Reshaping a minibinder for a deazaflavin-dependent oxidoreductase

The target is a nitroreductase family deazaflavin-dependent oxidoreductase from Acidimicrobiia.

Target sequence: MGAFDFKAKPKGFFKWLLHVPTWLYRARLGFAFSKRFLMIEHRGRRSGNLYRTVLEVAGRNPEANEWIVTSGTGPNADWYRNIAAGGVDGVWIGSKRHHANVRFLDPTEAAGVMRRYEQEHPKTAAKLMESMGVSHDGTDEGRIEMMTKIPMVAIAIT

Starting binder sequence: DEEREIIERLFFVAIVIARFLGSDELAALLAFLHQRSQDNGWTPEEVAERISELFEEYEESRRR

This is the structural model for those sequences.
Amino acid sequence: MGAFDFKAKPKGFFKWLLHVPTWLYRARLGFAFSKRFLMIEHRGRRSGNLYRTVLEVAGRNPEANEWIVTSGTGPNADWYRNIAAGGVDGVWIGSKRHHANVRFLDPTEAAGVMRRYEQEHPKTAAKLMESMGVSHDGTDEGRIEMMTKIPMVAIAIT
Amino acid sequence: DEEREIIERLFFVAIVIARFLGSDELAALLAFLHQRSQDNGWTPEEVAERISELFEEYEESRRR
């Protein structure tokens, strides 16, 4: 049983989450996600099944219309390998679905994005790094090394 | 397939709720937890427990 009564609380929580208003769910990625989160659609390499993964936007390259996300579980993450194999079927940003190409950042570019993310969202960055089990010593080389463990992908809207 | 769609729905709704509560931190942690669930093949029940734990931690931190 967890920190609270698992039998009562997980069922109540699950039931409540399932009954969140359908119109809000049908709005999907609209105002609720804003530009801070996006949802990629990607295909399993063996199954061909369509998967949907909500990812936090870690950075942007507006000139190339790129939305940069992080594989927090590393280069072996299922979604990361799926898009390496077949790209994205689509990406939802705000209330709109887009076609996109993917570009994989090298660790040096990713470190620059991460440095800016840490400056803009220091508390969230600290919590995420702790949860991901990664850290750096504050040097550029240290951040580059960290980004080899949690690589980034640019979702380039076409 | 049915379990996958239930899990996707749970995270979608949980992140929407976190955003409604004004917590980008909680939403980011939930998005990371979603990545973990996919890589570890968690069941809907395991997902519900982990999501509940994150919301509980948020509630506790908000009270301080």

All structures and binding outcomes here are computed predictions, not assay measurements.

1. The first trial makes the change Leu29Met in the binder's second helix, where leucine rests against target Lys127. The predicted effect is about neutral, so the starting design remains the parent, the best design so far. Methionine keeps that contact and also reaches target Leu128, suggesting that either hydrophobic side chain can fill this spot.

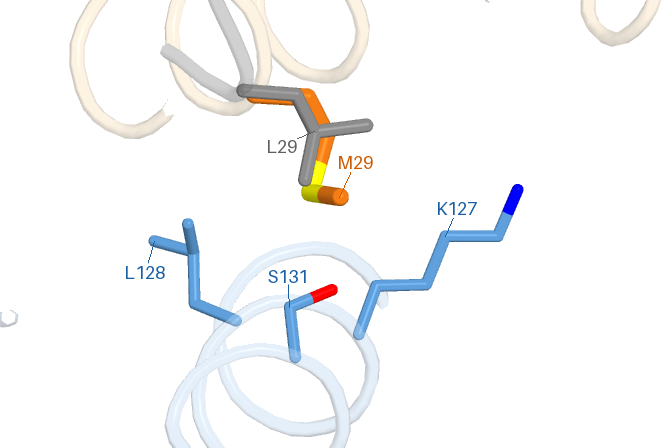
Leu29Met, with the old side chain in gray, the new one in orange, and target Lys127, Leu128 and Ser131 in blue. Dashes in these pictures mark polar contacts in a single prediction; the discussion ignores those that don't recur across predictions.

2. Next comes Glu8Asp + Asp24Glu + Glu25Asp + Arg36Tyr. Binder Glu8 and Asp24 form salt bridges with target Arg52 and Arg36, respectively; Glu25 lies against target Lys127, and the binder's own Arg36 grazes target Thr73. The set is predicted to weaken binding greatly. Positions 24 and 25 both make salt bridges, but Asp8 hardly reaches target Arg52, so shortening this acid may be costly.

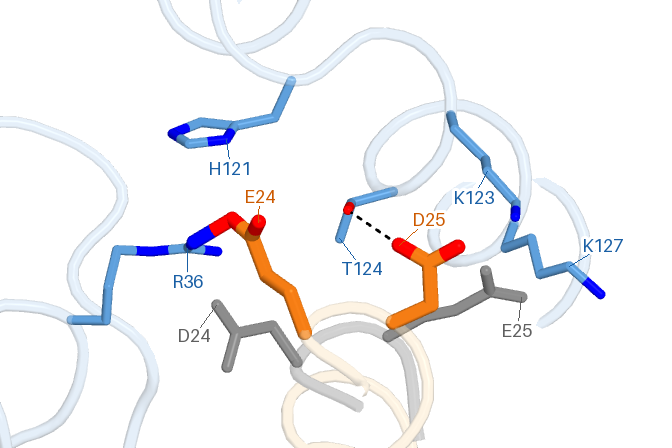
Glu25Asp and Asp24Glu, with target Arg36, His121, Lys123, Thr124 and Lys127.

3. Arg9Met + Ala31Lys + Phe32His + Gln35Ile mostly alters helix 2. Binder Arg9 meets target Tyr25, Ala31 meets target Phe37, Phe32 covers target Gly72 and Met132, and Gln35 hydrogen-bonds to the target's backbone and Trp79. The combination is computed to be highly unfavorable. No reliable binding pose emerges; possibly lysine is too large for its site, and isoleucine cannot replace glutamine's hydrogen bonds.

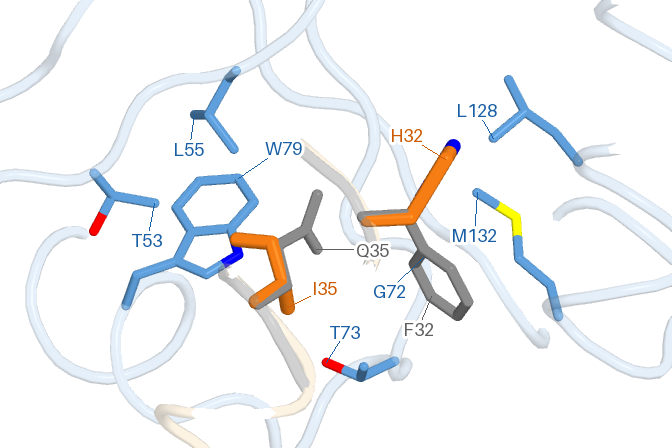
Gln35Ile and Phe32His laid onto the parent's pose, near target Gly72, Thr73, Trp79 and Met132.

4. In Leu10Val + Arg19Asn + Ala28Asn + Gln38Thr, the original leucine and alanine touch target Leu17 and Leu128, while the arginine and glutamine hydrogen-bond to target Ser34 and Thr53. The predicted effect is strongly negative. The binder cannot be placed with confidence. Pushing polar Asn28 against a target leucine is one plausible cause.

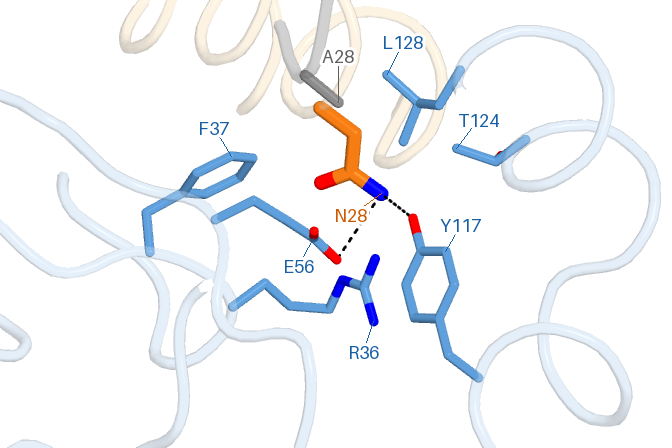
Ala28Asn among target Phe37, Thr124 and Leu128.

5. Arg4Tyr + Glu25Asn + Ala27Leu + Ser52Leu spans all three helices. Binder Arg4 bonds to the backbone of target Leu50, Glu25 and Ala27 touch target Lys127 and Phe37, and Ser52 has no steady partner. Binding is predicted to weaken sharply. With no dependable pose to inspect, crowding of target Phe37 by leucine is only a guess.

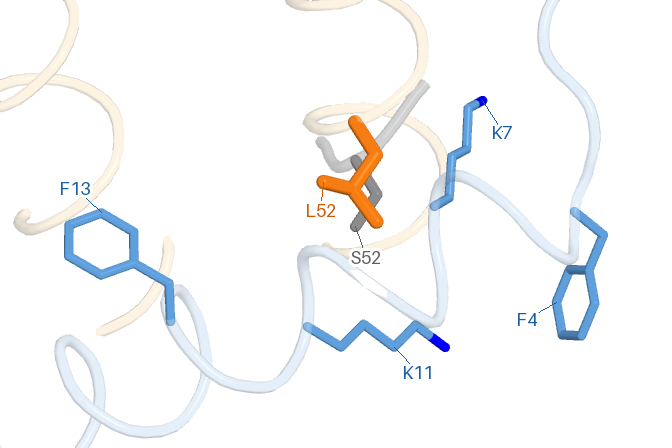
Ser52Leu, with target Phe4, Lys7, Lys11 and Phe13.

6. Ile17Leu changes a helix 1 residue that has no lasting contact with the target. Predicted binding is essentially unchanged, and the parent stays. Leucine does reach target Phe6 and Phe13, a reminder that added contacts need not improve a design.

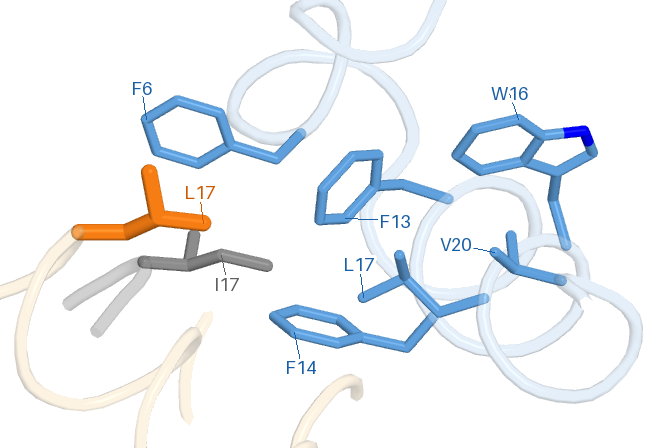
Ile17Leu beside target Phe6, Phe13 and Phe14.

7. This trial combines Val13Glu + Phe32Thr + Gln38Glu + Glu49Phe. Binder Val13 touches target Leu17, Phe32 lies by target Gly72 and Met132, Gln38 bonds to target Thr53, and Glu49 has no stable contact. The result is computed to be very unfavorable. The pose is uncertain, perhaps because a charge enters a hydrophobic contact while a broad aromatic surface disappears.

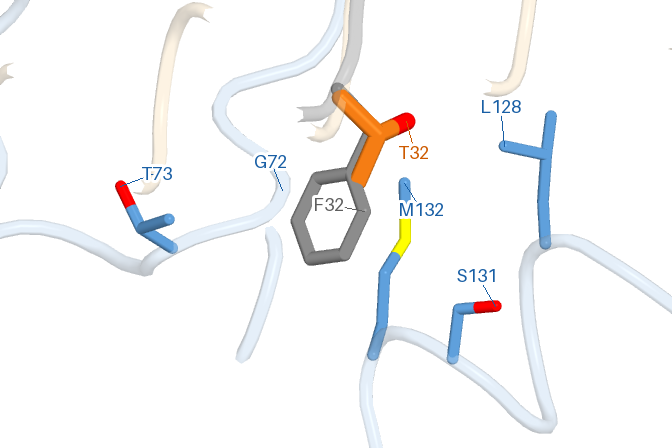
Phe32Thr laid onto the parent's pose, with target Gly72, Thr73, Ser131 and Met132.

8. Leu10Tyr + His34Glu + Asp39Phe + Glu45Phe replaces a leucine against target Leu17, a histidine against target Thr53, an aspartate bonded to target Thr73 and Asp78, and an unengaged glutamate. The predicted effect is large and negative. Binder Phe39 makes packing contacts in place of hydrogen bonds, and the pose shifts. Binder Arg4 and Glu8 also lose their bonds to the target backbone, which probably adds to the cost.

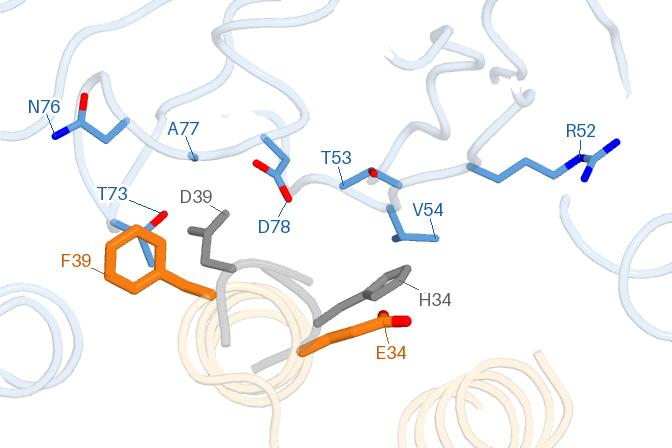
Asp39Phe and His34Glu, with target Thr53, Val54, Thr73, Ala77 and Asp78.

9. Ala48Tyr enlarges a helix 3 residue that touches target Phe14. It is predicted to strengthen binding, and the variant becomes the parent. Tyrosine packs among target Phe6, Pro10, Phe13 and Phe14 and hydrogen-bonds to the Phe6 backbone. The pose also adjusts, bringing the start of helix 1 against target Leu18. A ring with a polar tip appears well suited to this aromatic patch and its accessible backbone.

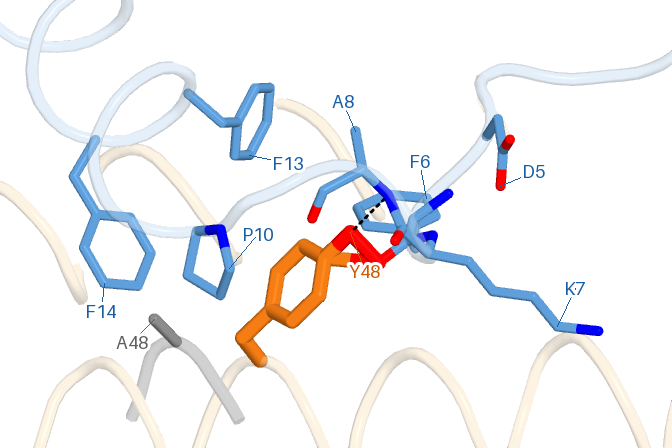
Ala48Tyr among target Phe6, Pro10, Phe13 and Phe14.

10. Phe12Met + Val13Thr + Phe32Ile + Ser52Asn follows. Binder Phe12 sits among target Tyr25, Leu29, Phe33 and Met39, Val13 makes only glancing contacts, Phe32 covers target Gly72 and Met132, and Ser52 now touches target Phe6. The predicted effect is positive, and all four changes carry forward. Binder Met12 retains target Tyr25 and Leu29, while Ile32 meets target Leu128 and Met132. Binder Asn52 bonds to the backbone of target Phe6, and binder Arg36 to target Ser131. These hydrogen bonds may help, though no single change can be credited.

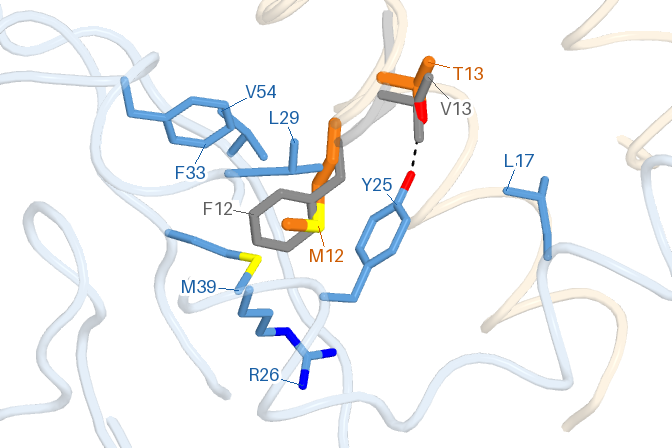
Phe12Met and Val13Thr, with target Leu17, Tyr25, Leu29, Phe33 and Met39.

11. In Glu2Tyr + Ile6Asn + Ala27Tyr + Ile51Trp, the first two positions contact target Leu18, the third target Phe37 and the fourth target Phe6. Together they are predicted to weaken binding severely. No convincing pose remains. As in trial 5, binder Ala27 becomes bulky, which hints at limited room there.

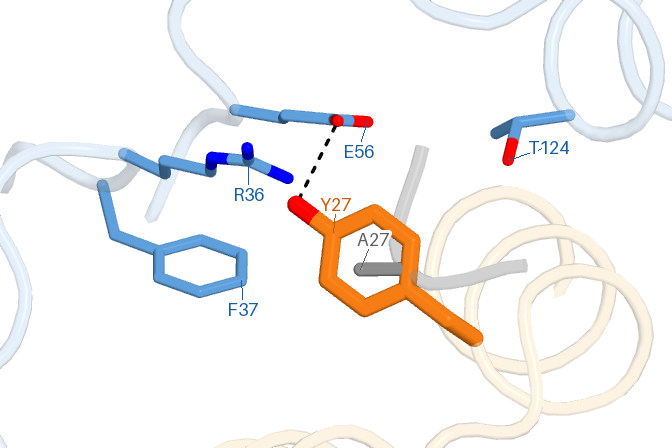
Ala27Tyr near target Arg36, Phe37, Glu56 and Thr124.

12. The changes are Met12Tyr + Ile17Tyr + Arg19Glu + Asp39Gln. Binder Met12 touches target Tyr25 and Leu29, Ile17 touches target Phe4, Arg19 bonds to the backbone of target Ala32 and Phe33, and Asp39 bonds to target Thr73 and Asp78. This is computed to be unfavorable. Both tyrosines find hydrophobic partners and Glu19 bonds to target Ser34, but Gln39 loses target Thr73. Helix 1 also gives up some packing on target Phe14 and Leu18, and these losses may outweigh the gains.

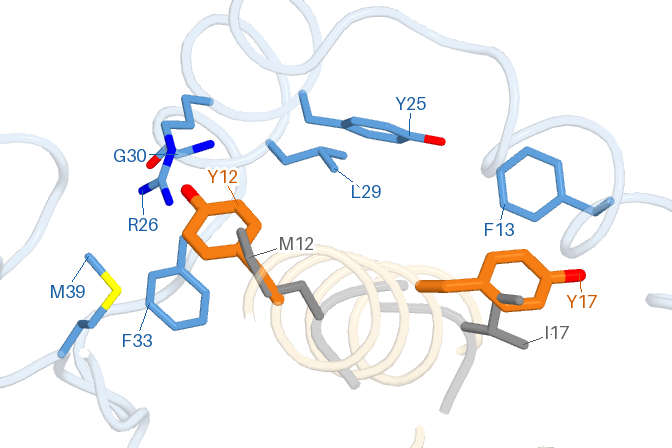
Met12Tyr and Ile17Tyr, with target Phe13, Tyr25, Leu29 and Phe33.

13. Next is Ile6Arg + Arg9Asp + Ile32Phe + Tyr48Glu. Binder Ile6 rests on target Phe14 and Leu18, Arg9 bonds to target Thr22 and nearby backbone, Ile32 touches target Leu128 and Met132, and Tyr48 engages the target's Phe6 loop. The predicted effect is negative. In a shifted pose, Asp9 forms salt bridges with target Arg26 and Arg52, but Arg6 makes little contact and Glu48 leaves the loop. The new charge pairs apparently cannot repay the lost packing.

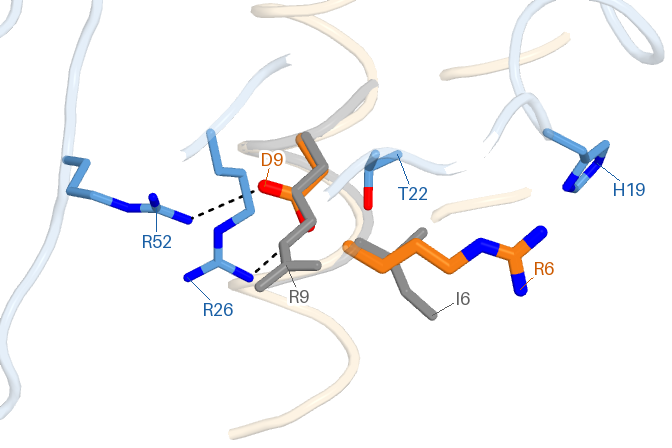
Arg9Asp and Ile6Arg, with the parent laid onto the new pose, near target His19, Thr22, Arg26 and Arg52.

14. Ile6Phe + Met12Tyr + Glu25Trp + Arg36His puts rings at positions that contact target Leu18, Tyr25, Lys127 and Ser131, respectively. The set is computed to be strongly unfavorable. Binder Trp25 spreads along target Lys123, Thr124 and Lys127, but the pose moves, binder Phe6 finds no steady partner, and His36 lacks arginine's hydrogen bonds. Poorer seating of helix 1 may be part of the reason.

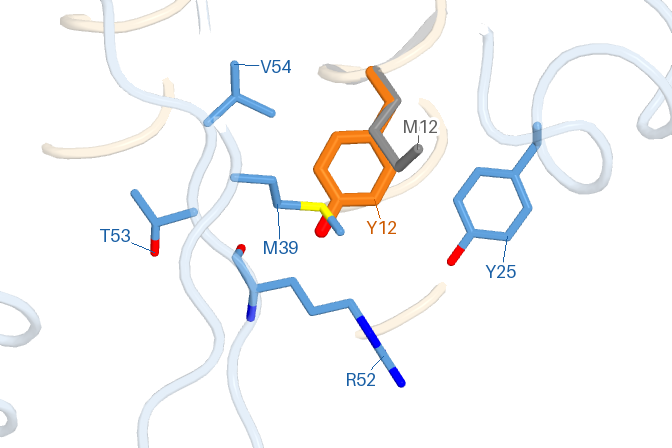
Met12Tyr, with the parent laid onto the new pose, near target Tyr25, Met39 and Arg52.

15. In Met12Gln + Gln35Trp + Glu56Asp + Glu59Gln, binder Met12 starts against target Tyr25 and Leu29, Gln35 bonds to target Gly72 and Trp79, and the glutamates lie by target Lys7 and Gly2. Binding is predicted to weaken greatly. The pose is unresolved; tryptophan may be unable to fit or bond where glutamine does.

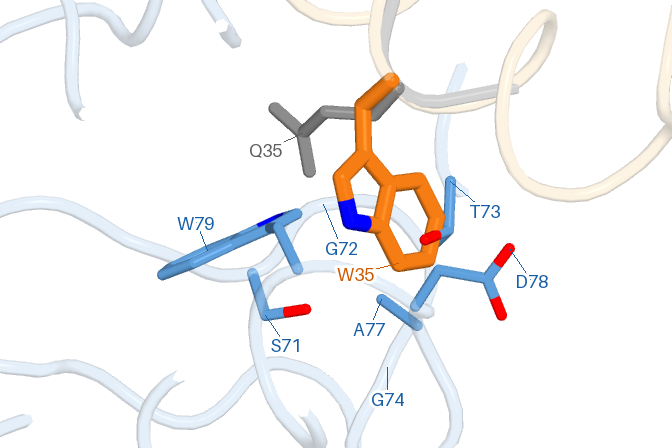
Gln35Trp laid onto the parent's pose, with target Gly72, Thr73, Asp78 and Trp79.

16. Ala31Ile changes a single helix 2 residue that lies against target Phe37. The predicted effect is strongly negative. This change alone leaves the binder without a trustworthy pose. The helix probably approaches the target too closely here to accommodate a branched side chain, even a hydrophobic one.

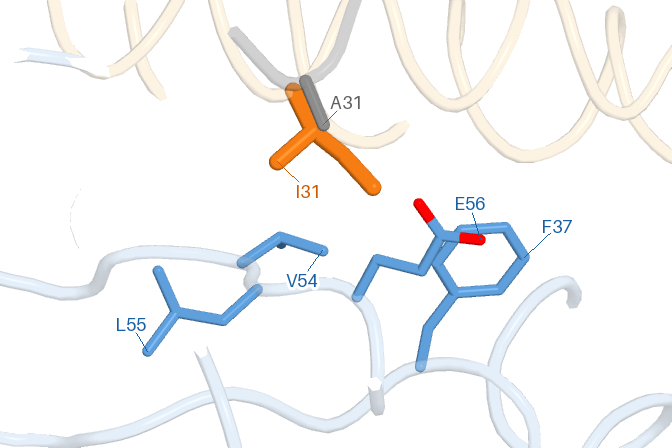
Ala31Ile beside target Phe37, Val54, Leu55 and Glu56.

17. Glu5Arg + Ile17Leu + Ile32Phe + His34Met alters residues touching target Leu18, Phe4, Met132 and Thr53, respectively; His34 also bonds to the target backbone. The combination is computed to be favorable and becomes the parent. Binder Phe32 again covers target Gly72, Thr73, Ser131 and Met132, Met34 lies on target Thr53 and Val54, Leu17 keeps target Phe4, and Arg5 only brushes target Leu18. Better packing may outweigh the hydrogen bonds lost at binder positions 34 and 36, but the contributions cannot be separated.

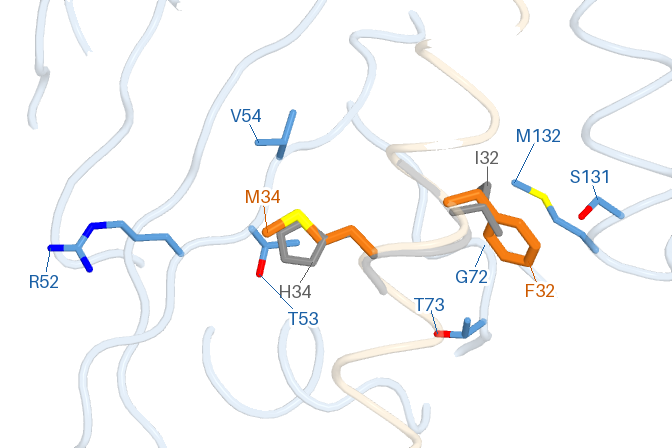
Ile32Phe and His34Met, with target Thr53, Val54, Gly72, Thr73, Ser131 and Met132.

18. Ile15Leu + Arg19Leu + Met34Ile + Gln35Met comes next. Binder Ile15 and Met34 both touch target Val54, while Arg19 bonds to target Ala32 and Phe33, and Gln35 to target Gly72 and Trp79. The changes are predicted to weaken binding substantially. No clear pose is found, possibly because hydrophobic side chains cannot supply those hydrogen bonds.

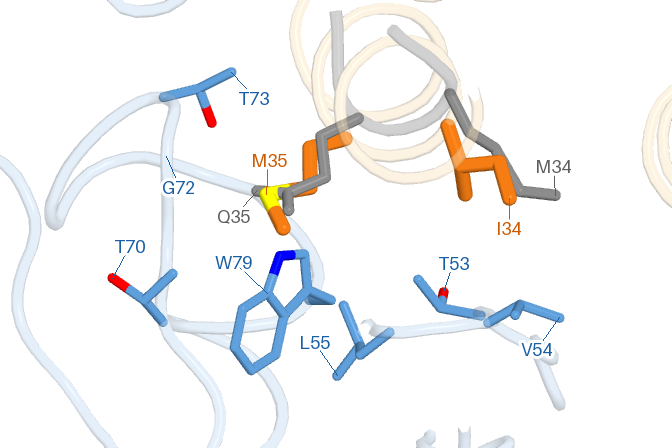
Gln35Met and Met34Ile, with target Thr53, Val54, Gly72 and Trp79.

19. In Arg5Ile + Glu25Gln + Gln35Leu + Glu59Met, binder Arg5 and Glu59 only skim the target, Glu25 forms a salt bridge with target Lys127, and Gln35 bonds to target Gly72 and Trp79. The result is computed to be highly unfavorable. The binder again has no reliable placement, consistent with a need for polar contacts at position 35.

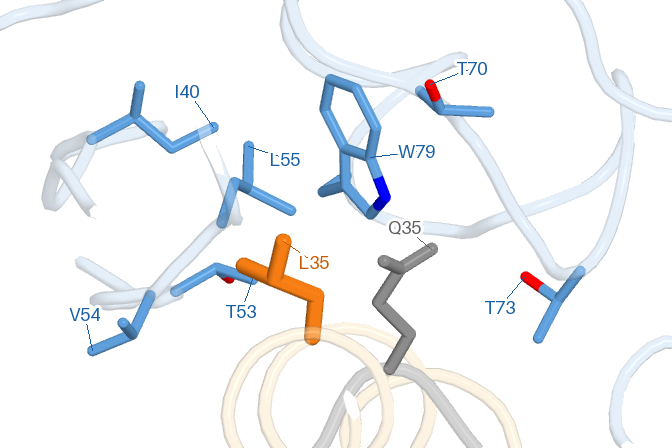
Gln35Leu laid onto the parent's pose, with target Leu55, Thr70, Thr73 and Trp79.

The best design overall comes from trial 17 and is predicted to bind far more strongly than the start. It carries Glu5Arg + Phe12Met + Val13Thr + Ile17Leu + His34Met + Ala48Tyr + Ser52Asn, with position 32 back at its original phenylalanine.

Final binder sequence: DEERRIIERLFMTAIVLARFLGSDELAALLAFLMQRSQDNGWTPEEVYERINELFEEYEESRRR

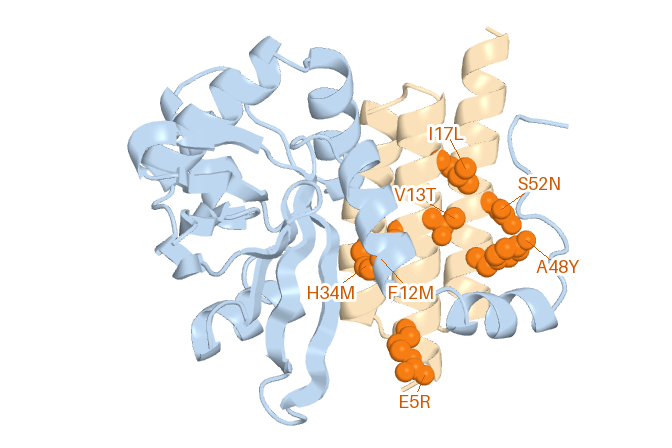
The final complex, with the target in pale blue, the binder in pale orange, and side chains that differ from the start as orange spheres.

What does this target want from a binder? On helix 2, the predictions favor small residues at positions 27, 28 and 31, facing target Phe37 and Leu128, although only position 31 is tested alone. Beside them, they favor large hydrophobic side chains, Phe32 and Met34, and the hydrogen bonders Gln35, Gln38 and Asp39. Every variant replacing Gln35 fares far worse, always alongside other changes.

On helix 1, the favored pattern pairs hydrophobic residues at 6, 10, 12 and 15 with long, charged side chains: Glu8 for target Arg52, and arginines at 4, 9 and 19 for the target backbone. On helix 3, Tyr48 gives the only gain traceable to a single change, engaging the target's aromatic N-terminal region, where binder Asn52 also bonds to the backbone.

The predictions argue against adding bulk at the close-packed alanines, trading hydrogen-bonding Gln35 or Asp39 for hydrophobic residues, and placing charges at binder positions 6 and 48.